User: Which surface does this minibinder cover on its target, a DUF4312 family protein from Erysipelotrichaceae?

Target: MEDRELLQEKDYEISIQSSGKSREEVYQNLFKQLRNDIHSHIEGYLVEMHVESMRLVHEEIEKFTKKFLFFFLPVEHTRFTATAVFRVRVVEILKERDN

Starting binder: EEEEEEEEEEEFEEEFSEEIPVPDEDDDDEVFRVLAKAVLSIMKKAEARGYSPEDVEVFPSLIPEPLPDGGILYKIKMSYRFRGEEEEEEEEEN

Modelled complex:
Amino acid sequence: MEDRELLQEKDYEISIQSSGKSREEVYQNLFKQLRNDIHSHIEGYLVEMHVESMRLVHEEIEKFTKKFLFFFLPVEHTRFTATAVFRVRVVEILKERDN
Amino acid sequence: EEEEEEEEEEEFEEEFSEEIPVPDEDDDDEVFRVLAKAVLSIMKKAEARGYSPEDVEVFPSLIPEPLPDGGILYKIKMSYRFRGEEEEEEEEEN
């Protein structure tokens, strides 16, 4: 055991999936979801988070037409879905063997 | 035999970077929007070169830039690489 460090810096690899109406929105939602979910992926209390890298592992585009408007004036709708793997460096305060 | 397996199957690693100003770094939604725009720009470059989204890795960072008037402008620096770009280098070797 090294020194008594309550404050530790750790790397995590976190997979996040999100969707949106455009590619830009999906990518924005991936970052938002990471921020919202980070607490469930780390062991301690979050002090600071740094995204080291992001890699898309899946991206999907779904196009569909509303049936009601299809008979009169079809409107195409698009849903983008993507999954990204983030490597994050986290500065956290350790929980003293709470779990 | 040799350890050519160290060159990985992707075998290409070329680092590029773009810097994009962030007008309000305290606004998470604005920061995420700027990040998203940068990722989209990189993905479009990858598509233009024939790469799939799965072949792209980006490395964001937030960089403070001191201004002459004493203020600070924050920029997002997006470094990125495309997996498999070494195909261009193999063509040049021939």
């Amino acid at each position: 055991m090294e020194d008594r460090e309550l404050l530790q810096e750790k790397d995590y690899e976190i997979s996040i999936q999100s969707s949106g109406k455009s590619r830009e929105e999906v990518y924005q939602n991936l970052f938002k979801q990471l921020r919202n979910d980070i607490h469930s992926h780390i062991e301690g209390y979050l002090v600071e988070m740094h995204v080291e890298s992001m890699r898309l592992v899946h991206e999907e585009i779904e196009k569909f037409t509303k049936k009601f408007l299809f008979f009169f004036l079809p409107v195409e709708h698009t849903r983008f879905t993507a999954t990204a793997v983030f490597r994050v460096r986290v500065v956290e305060i350790l929980k003293e063997r709470d779990n | 035999e040799e350890e050519e397996e160290e060159e990985e199957e992707e075998e290409f690693e070329e680092e590029f970077s773009e810097e994009i100003p962030v007008p309000d770094e305290d606004d998470d939604d604005e920061v995420f929007r700027v990040l998203a725009k940068a990722v989209l720009s990189i993905m479009k470059k990858a598509e233009a070169r024939g790469y799939s989204p799965e072949d792209v890795e980006v490395f964001p960072s937030l960089i403070p830039e001191p201004l002459p008037d004493g203020g600070i402008l924050y920029k997002i620096k997006m470094s990125y690489r495309f997996r498999g770009e070494e195909e261009e280098e193999e063509e040049e070797e021939n």

Advisor: It covers a helical face and the neighboring strand. The binder's first helix lies against target Tyr27 and Phe31, with charged residues at either end, while its second strand runs along target Val51 to Met54. All structures and outcomes here are computed, not measured.

User: Binder Leu40 touches target Arg23 and Tyr27, and binder Pro60 touches target Val51. Would Leu40Gln with Pro60Lys mature affinity?

Advisor: No, predicted affinity falls sharply. Gln40 keeps both neighbors and adds target Glu24, while Lys60 trades Val51 packing for a backbone hydrogen bond with target Glu52. Losing nonpolar packing probably hurts, though either edit could be responsible.

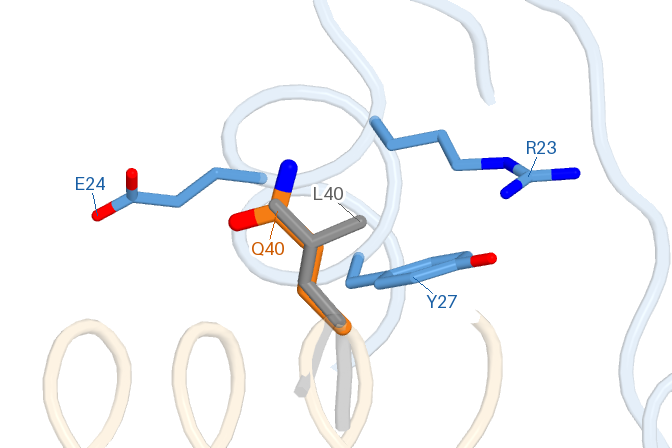
Leu40Gln beside target Arg23, Glu24 and Tyr27, with the old side chain gray, the new one orange and target residues blue. Here and below, any dashes link polar atoms that lie close in one sampled model; the text follows the consensus of the predictions, so the two can differ.

User: Met43 rests on target Tyr27 and Leu56, while Arg83 has no steady partner. Is Met43Phe with Arg83Thr an improvement?

Advisor: No, it is predicted to roughly equal the start, which remains the current lead. Phe43 meets the same pair and Thr83 stays free, suggesting that position 43 accepts another large hydrophobic residue.

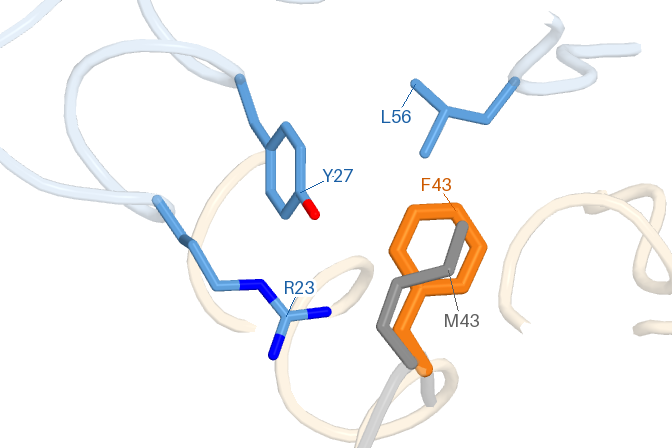
Met43Phe beside target Arg23, Tyr27 and Leu56.

User: Asp28 forms a salt bridge with target Arg35, and loop residue Glu54 touches target Val57. How does Asp28Tyr with Glu54Asp stack up?

Advisor: Roughly level in predicted binding. Tyr28 packs against Arg35, while Asp54 gains a salt bridge to target Arg55 and a backbone bond to target Leu56. One bridge may offset the other.

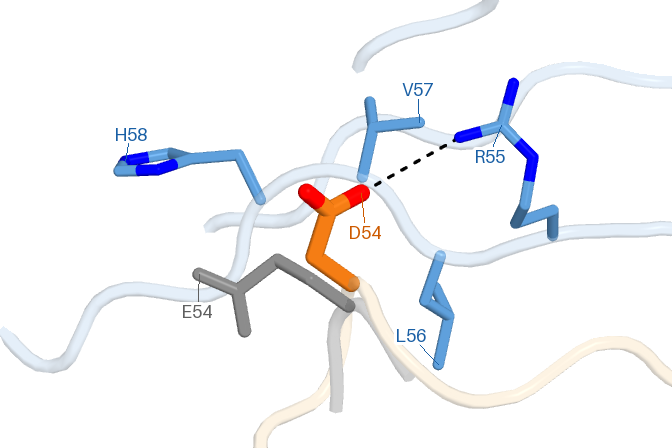
Glu54Asp beside target Arg55, Leu56, Val57 and His58.

User: Val39 sits against target Tyr27 and Phe31, and Glu57 hydrogen-bonds to target Ser53. Would Val39Glu with Glu57Asn be affinity-maturing?

Advisor: No, modelled affinity erodes severely, and no reliable pose emerges. Burying a charge against aromatic rings is a likely cause, although Asn57 may contribute.

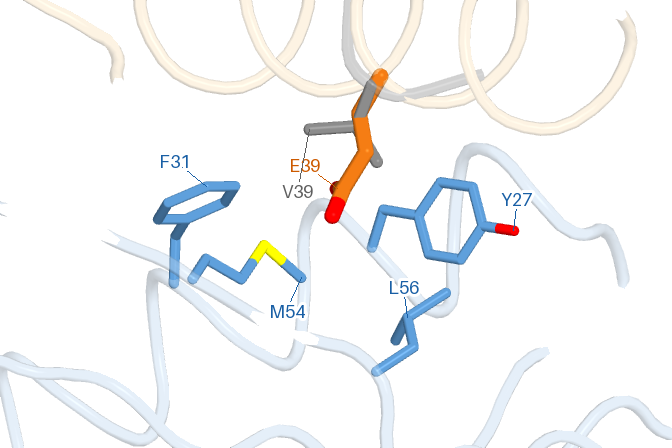
Val39Glu, laid onto the earlier pose, beside target Tyr27, Phe31, Met54 and Leu56.

User: Leu35 contacts target Phe31, and Phe59 contacts target Ser53. Does Leu35Ile with Phe59Tyr improve on the current lead?

Advisor: No, the prediction is about equal. Both keep their partners, plausibly because the chemistry changes little, though binder Val39 loses touch with Phe31.

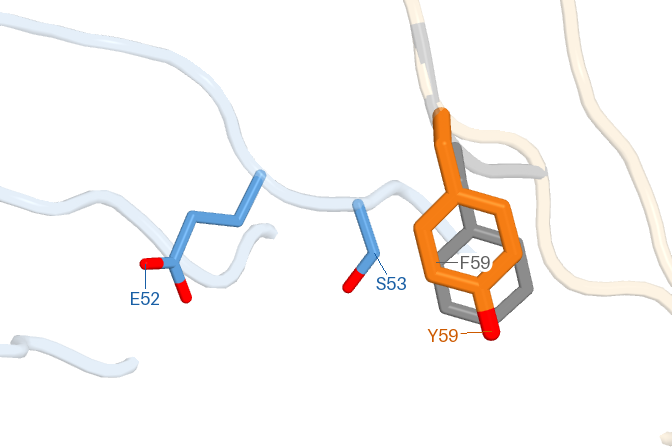
Phe59Tyr beside target Glu52 and Ser53.

User: Glu57 bonds to target Ser53, and Val58 meets target Met54 through packing and a backbone bond. Where does Glu57Met with Val58Ala stand?

Advisor: Far behind in predicted binding, without a dependable pose. Removing a hydrogen-bonding side chain and a strand-favoring valine may undermine the pairing between strands.

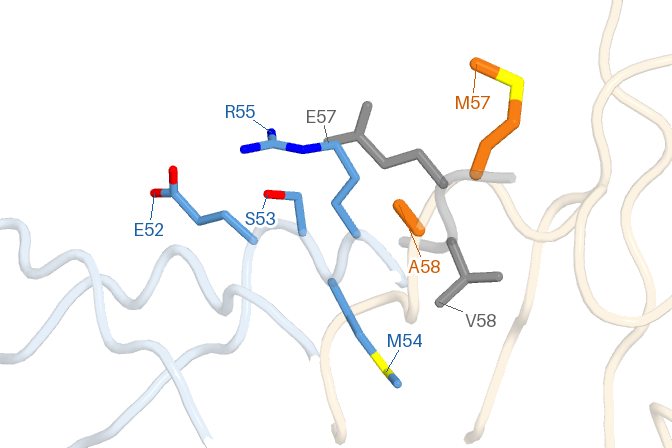
Val58Ala and Glu57Met beside target Glu52, Ser53, Met54 and Arg55.

User: Phe32 lies against target Phe31, Lys32 and Arg35, and Phe59 against target Ser53. Would Phe32Asp with Phe59Lys mature affinity?

Advisor: Yes, predicted affinity rises, and both edits enter the current lead. Asp32 keeps the Phe31 contact and forms a salt bridge with Arg35, while Lys59 touches target Glu52 and Ser53. Better charge matching at either site may outweigh the hydrogen bond lost at binder Glu57 and the packing lost at binder Val58.

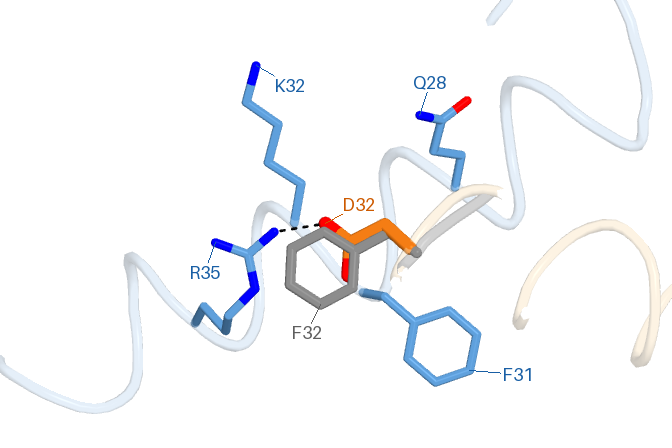
Phe32Asp beside target Gln28, Phe31, Lys32 and Arg35.

User: Loop residue Pro53 touches target Leu56, and strand residue Pro66 has no lasting contact. Is Pro53His with Pro66Arg an improvement?

Advisor: No, it computes as roughly equal. His53 reaches target Leu56 through Glu59, while Arg66 remains unengaged. Extra contact at this edge seems to add little.

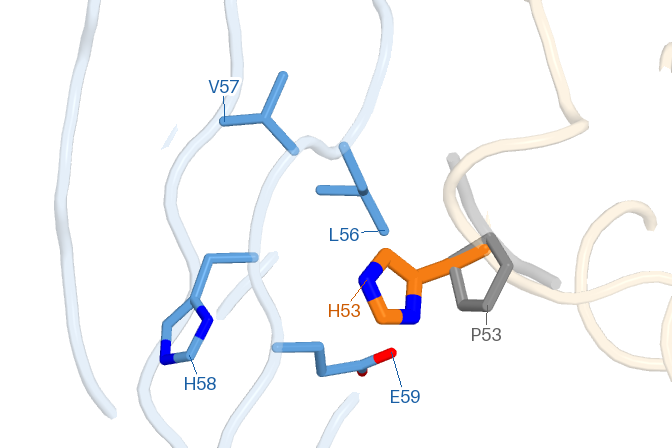
Pro53His beside target Leu56, Val57, His58 and Glu59.

User: Leu35 meets target Phe31, and Met43 meets target Tyr27 and Leu56. How does Leu35Asp with Met43Gly compare?

Advisor: It falls behind in modelled binding. Asp35 still touches Phe31, but Gly43 loses both partners. Charge beside a ring, lost packing and glycine's weak helix preference could all contribute.

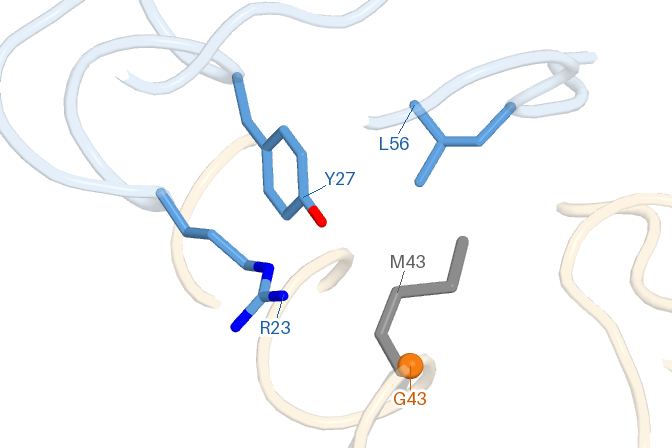
Met43Gly beside target Arg23, Tyr27 and Leu56.

User: Lys37 contacts target Glu24, and Glu54 now just grazes target Leu56. Would Lys37Asn with Glu54Asp raise affinity?

Advisor: No, predicted affinity stays flat. Asn37 hydrogen-bonds to Glu24, and Asp54 again pairs with target Arg55. Such bonds may barely repay the cost of displacing water.

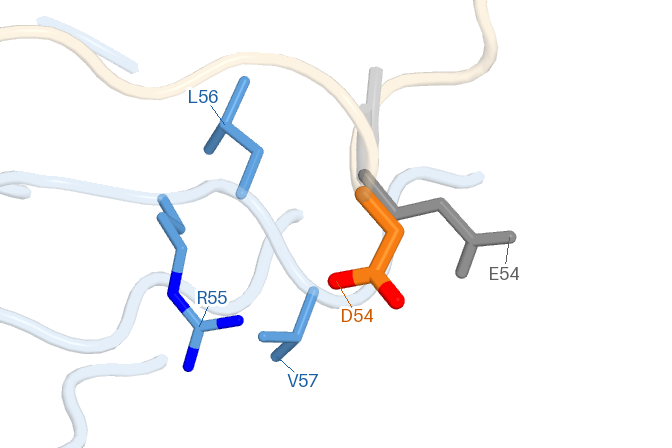
Glu54Asp beside target Arg55, Leu56 and Val57.

User: Lys37 leans on target Glu24, and Pro60 on target Val51. Does Lys37Arg with Pro60Ile improve the design?

Advisor: Yes, it is a predicted improvement, and both edits join the current lead. Arg37 forms a salt bridge with Glu24. Ile60 packs against target Phe31 and Val51 and makes a backbone bond with Val51. Unlike proline, isoleucine offers a backbone NH, which probably helps strand pairing, but neither edit is tested alone.

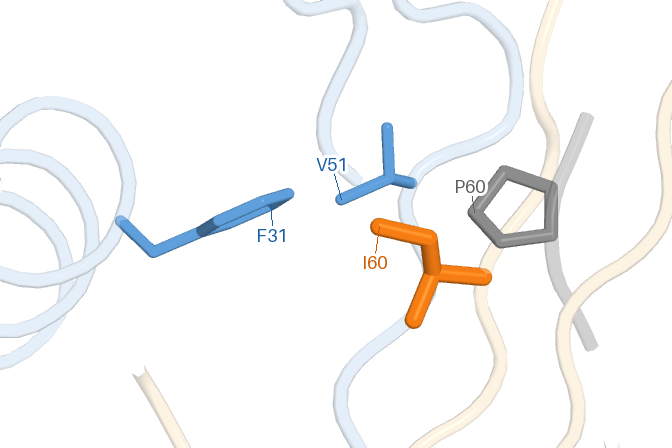
Pro60Ile beside target Phe31 and Val51.

User: Ser61 now hydrogen-bonds to target His50, and Arg83 lies near the like-charged target Arg55. How does Ser61Asn with Arg83His stack up?

Advisor: Behind the current lead in predicted binding. Neither new residue holds a contact, and binder Glu57 lets go of target Ser53. Lost strand contacts apparently outweigh any relief from repulsion.

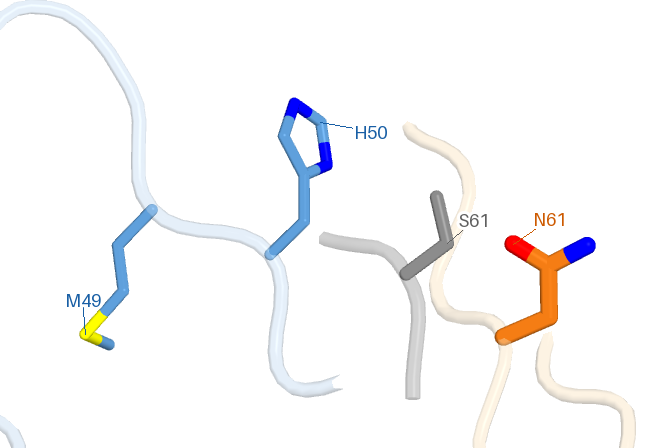
Ser61Asn beside target Met49 and His50.

User: Asp32 touches target Phe31 and Lys32 and pairs with Arg35, while Ala36 sits against target Tyr27 and Gln28. Would Asp32Lys with Ala36Ile mature affinity?

Advisor: No, expected affinity drops steeply, and the binder cannot be placed confidently. Lys32 would face positive charges, and Ile36 may be too bulky where the helices meet.

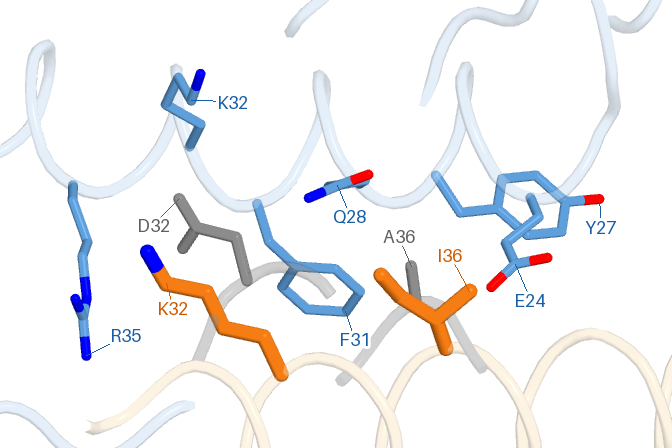
Ala36Ile and Asp32Lys beside target Tyr27, Gln28, Phe31, Lys32 and Arg35.

User: Leu35 touches target Phe31, and Leu62 has packing and a backbone bond with target Met49. Is Leu35Arg with Leu62Phe an improvement?

Advisor: No, a predicted step backward. Arg35 stays against Phe31, but Phe62 loses Met49, and binder Arg37 loses its salt bridge. The strand end may loosen, and charge may suit position 35 poorly.

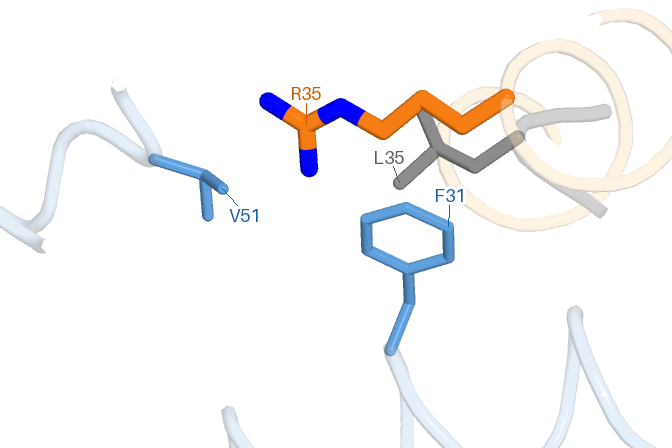
Leu35Arg beside target Phe31 and Val51.

User: Leu40 rests on target Arg23 and Tyr27, and Leu62 on target Met49. Where does Leu40Phe with Leu62Ser stand?

Advisor: Far behind in computed binding. Phe40 adds target Glu24, but Ser62 disengages, and binder Lys59 loses a salt bridge to target Glu52. Binder Ile60's backbone bond moves from target Val51 to Glu52, suggesting disturbed strand pairing.

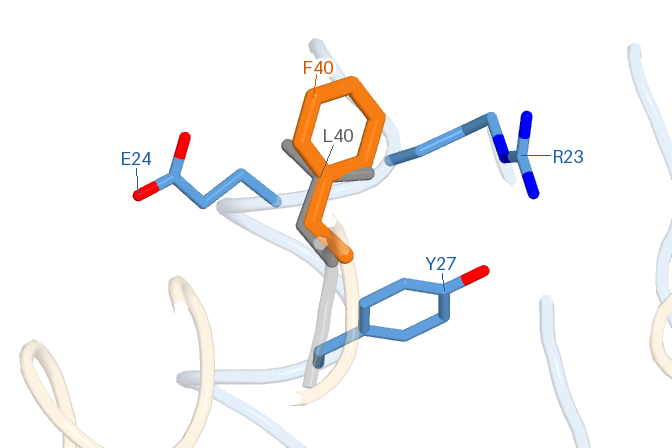
Leu40Phe beside target Arg23, Glu24 and Tyr27.

User: Arg37 pairs with target Glu24, and Pro53 touches target Leu56. Would Arg37Lys with Pro53Lys be affinity-maturing?

Advisor: No, modelled affinity stays flat. Lys37 touches Glu24 without the bridge, and Lys53 contacts target Glu59 instead of Leu56. This hints that the bridge is dispensable, unless Lys53 compensates.

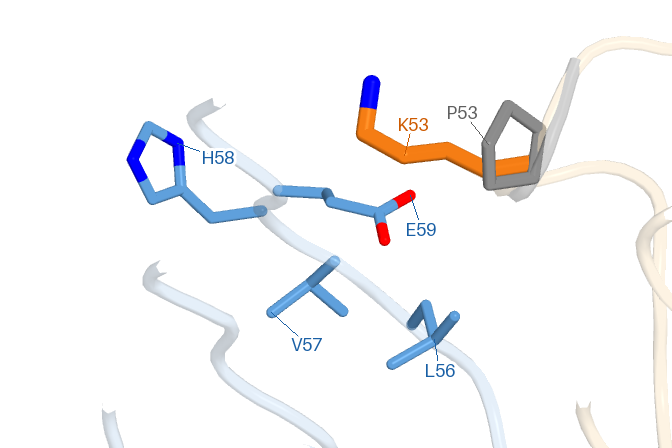
Pro53Lys beside target Leu56, Val57, His58 and Glu59.

User: Glu47 forms a salt bridge with target Arg23, and Arg83 sits near target Arg55. Does Glu47Leu with Arg83Lys improve on the current lead?

Advisor: No, the prediction is a large step backward. Leu47 only brushes Arg23, Lys83 has no stable partner, and binder Asp29, Arg37 and Pro53 lose contacts too. The lost bridge probably anchors this end of the helix.

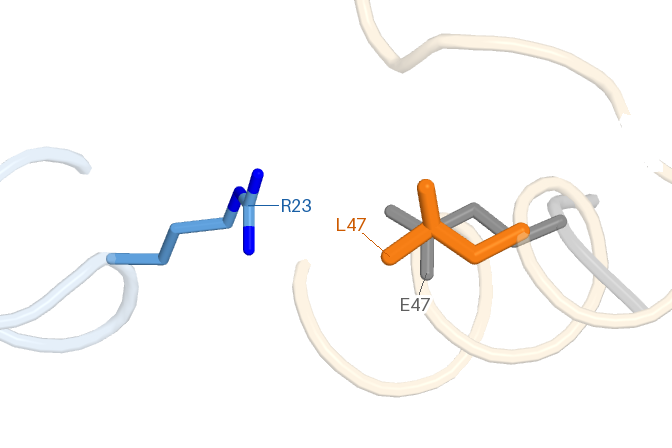
Glu47Leu beside target Arg23.

User: Which design comes out best overall?

Advisor: The predictions favor the one carrying Phe32Asp, Lys37Arg, Phe59Lys and Pro60Ile, whose interface is confidently modelled.

Final binder: EEEEEEEEEEEFEEEFSEEIPVPDEDDDDEVDRVLARAVLSIMKKAEARGYSPEDVEVKISLIPEPLPDGGILYKIKMSYRFRGEEEEEEEEEN

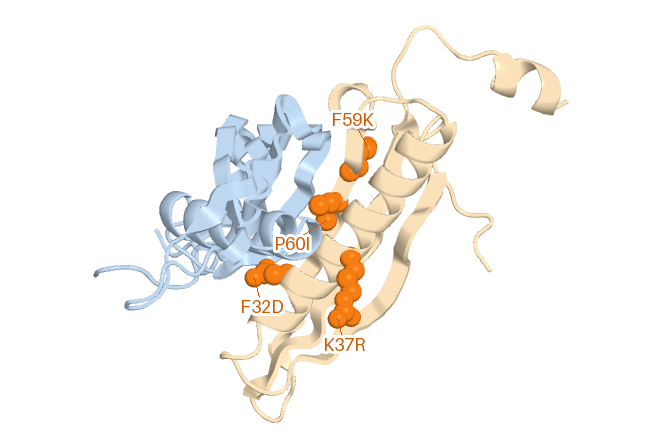
The final complex, with the target pale blue, the binder pale orange and side chains that differ from the start as orange spheres.

User: What does this target want from a binder?

Advisor: The predictions favor a nonpolar helix face of binder Leu35, Ala36, Val39, Leu40 and Met43 over target Tyr27 and Phe31, with isoleucine tolerated at 35 and phenylalanine at 43. Around it they favor complementary charges, particularly acids at binder 32 and 47 facing target Arg35 and Arg23.

Along the binder strand, they favor hydrophobic Val58, Ile60 and Leu62, backbone-bonded to target Met54, Val51 and Met49. These alternate with polar binder Glu57, Lys59 and Ser61, which meet target Ser53, Glu52 and His50. Binder positions 37, 53 and 54 look more forgiving.

Because the edits come in pairs, individual preferences remain inferences. The predictions argue against charge or glycine in the nonpolar face, bulk at 36 combined with positive charge at 32, removing the acid at 47, and edits that loosen the strand pairing.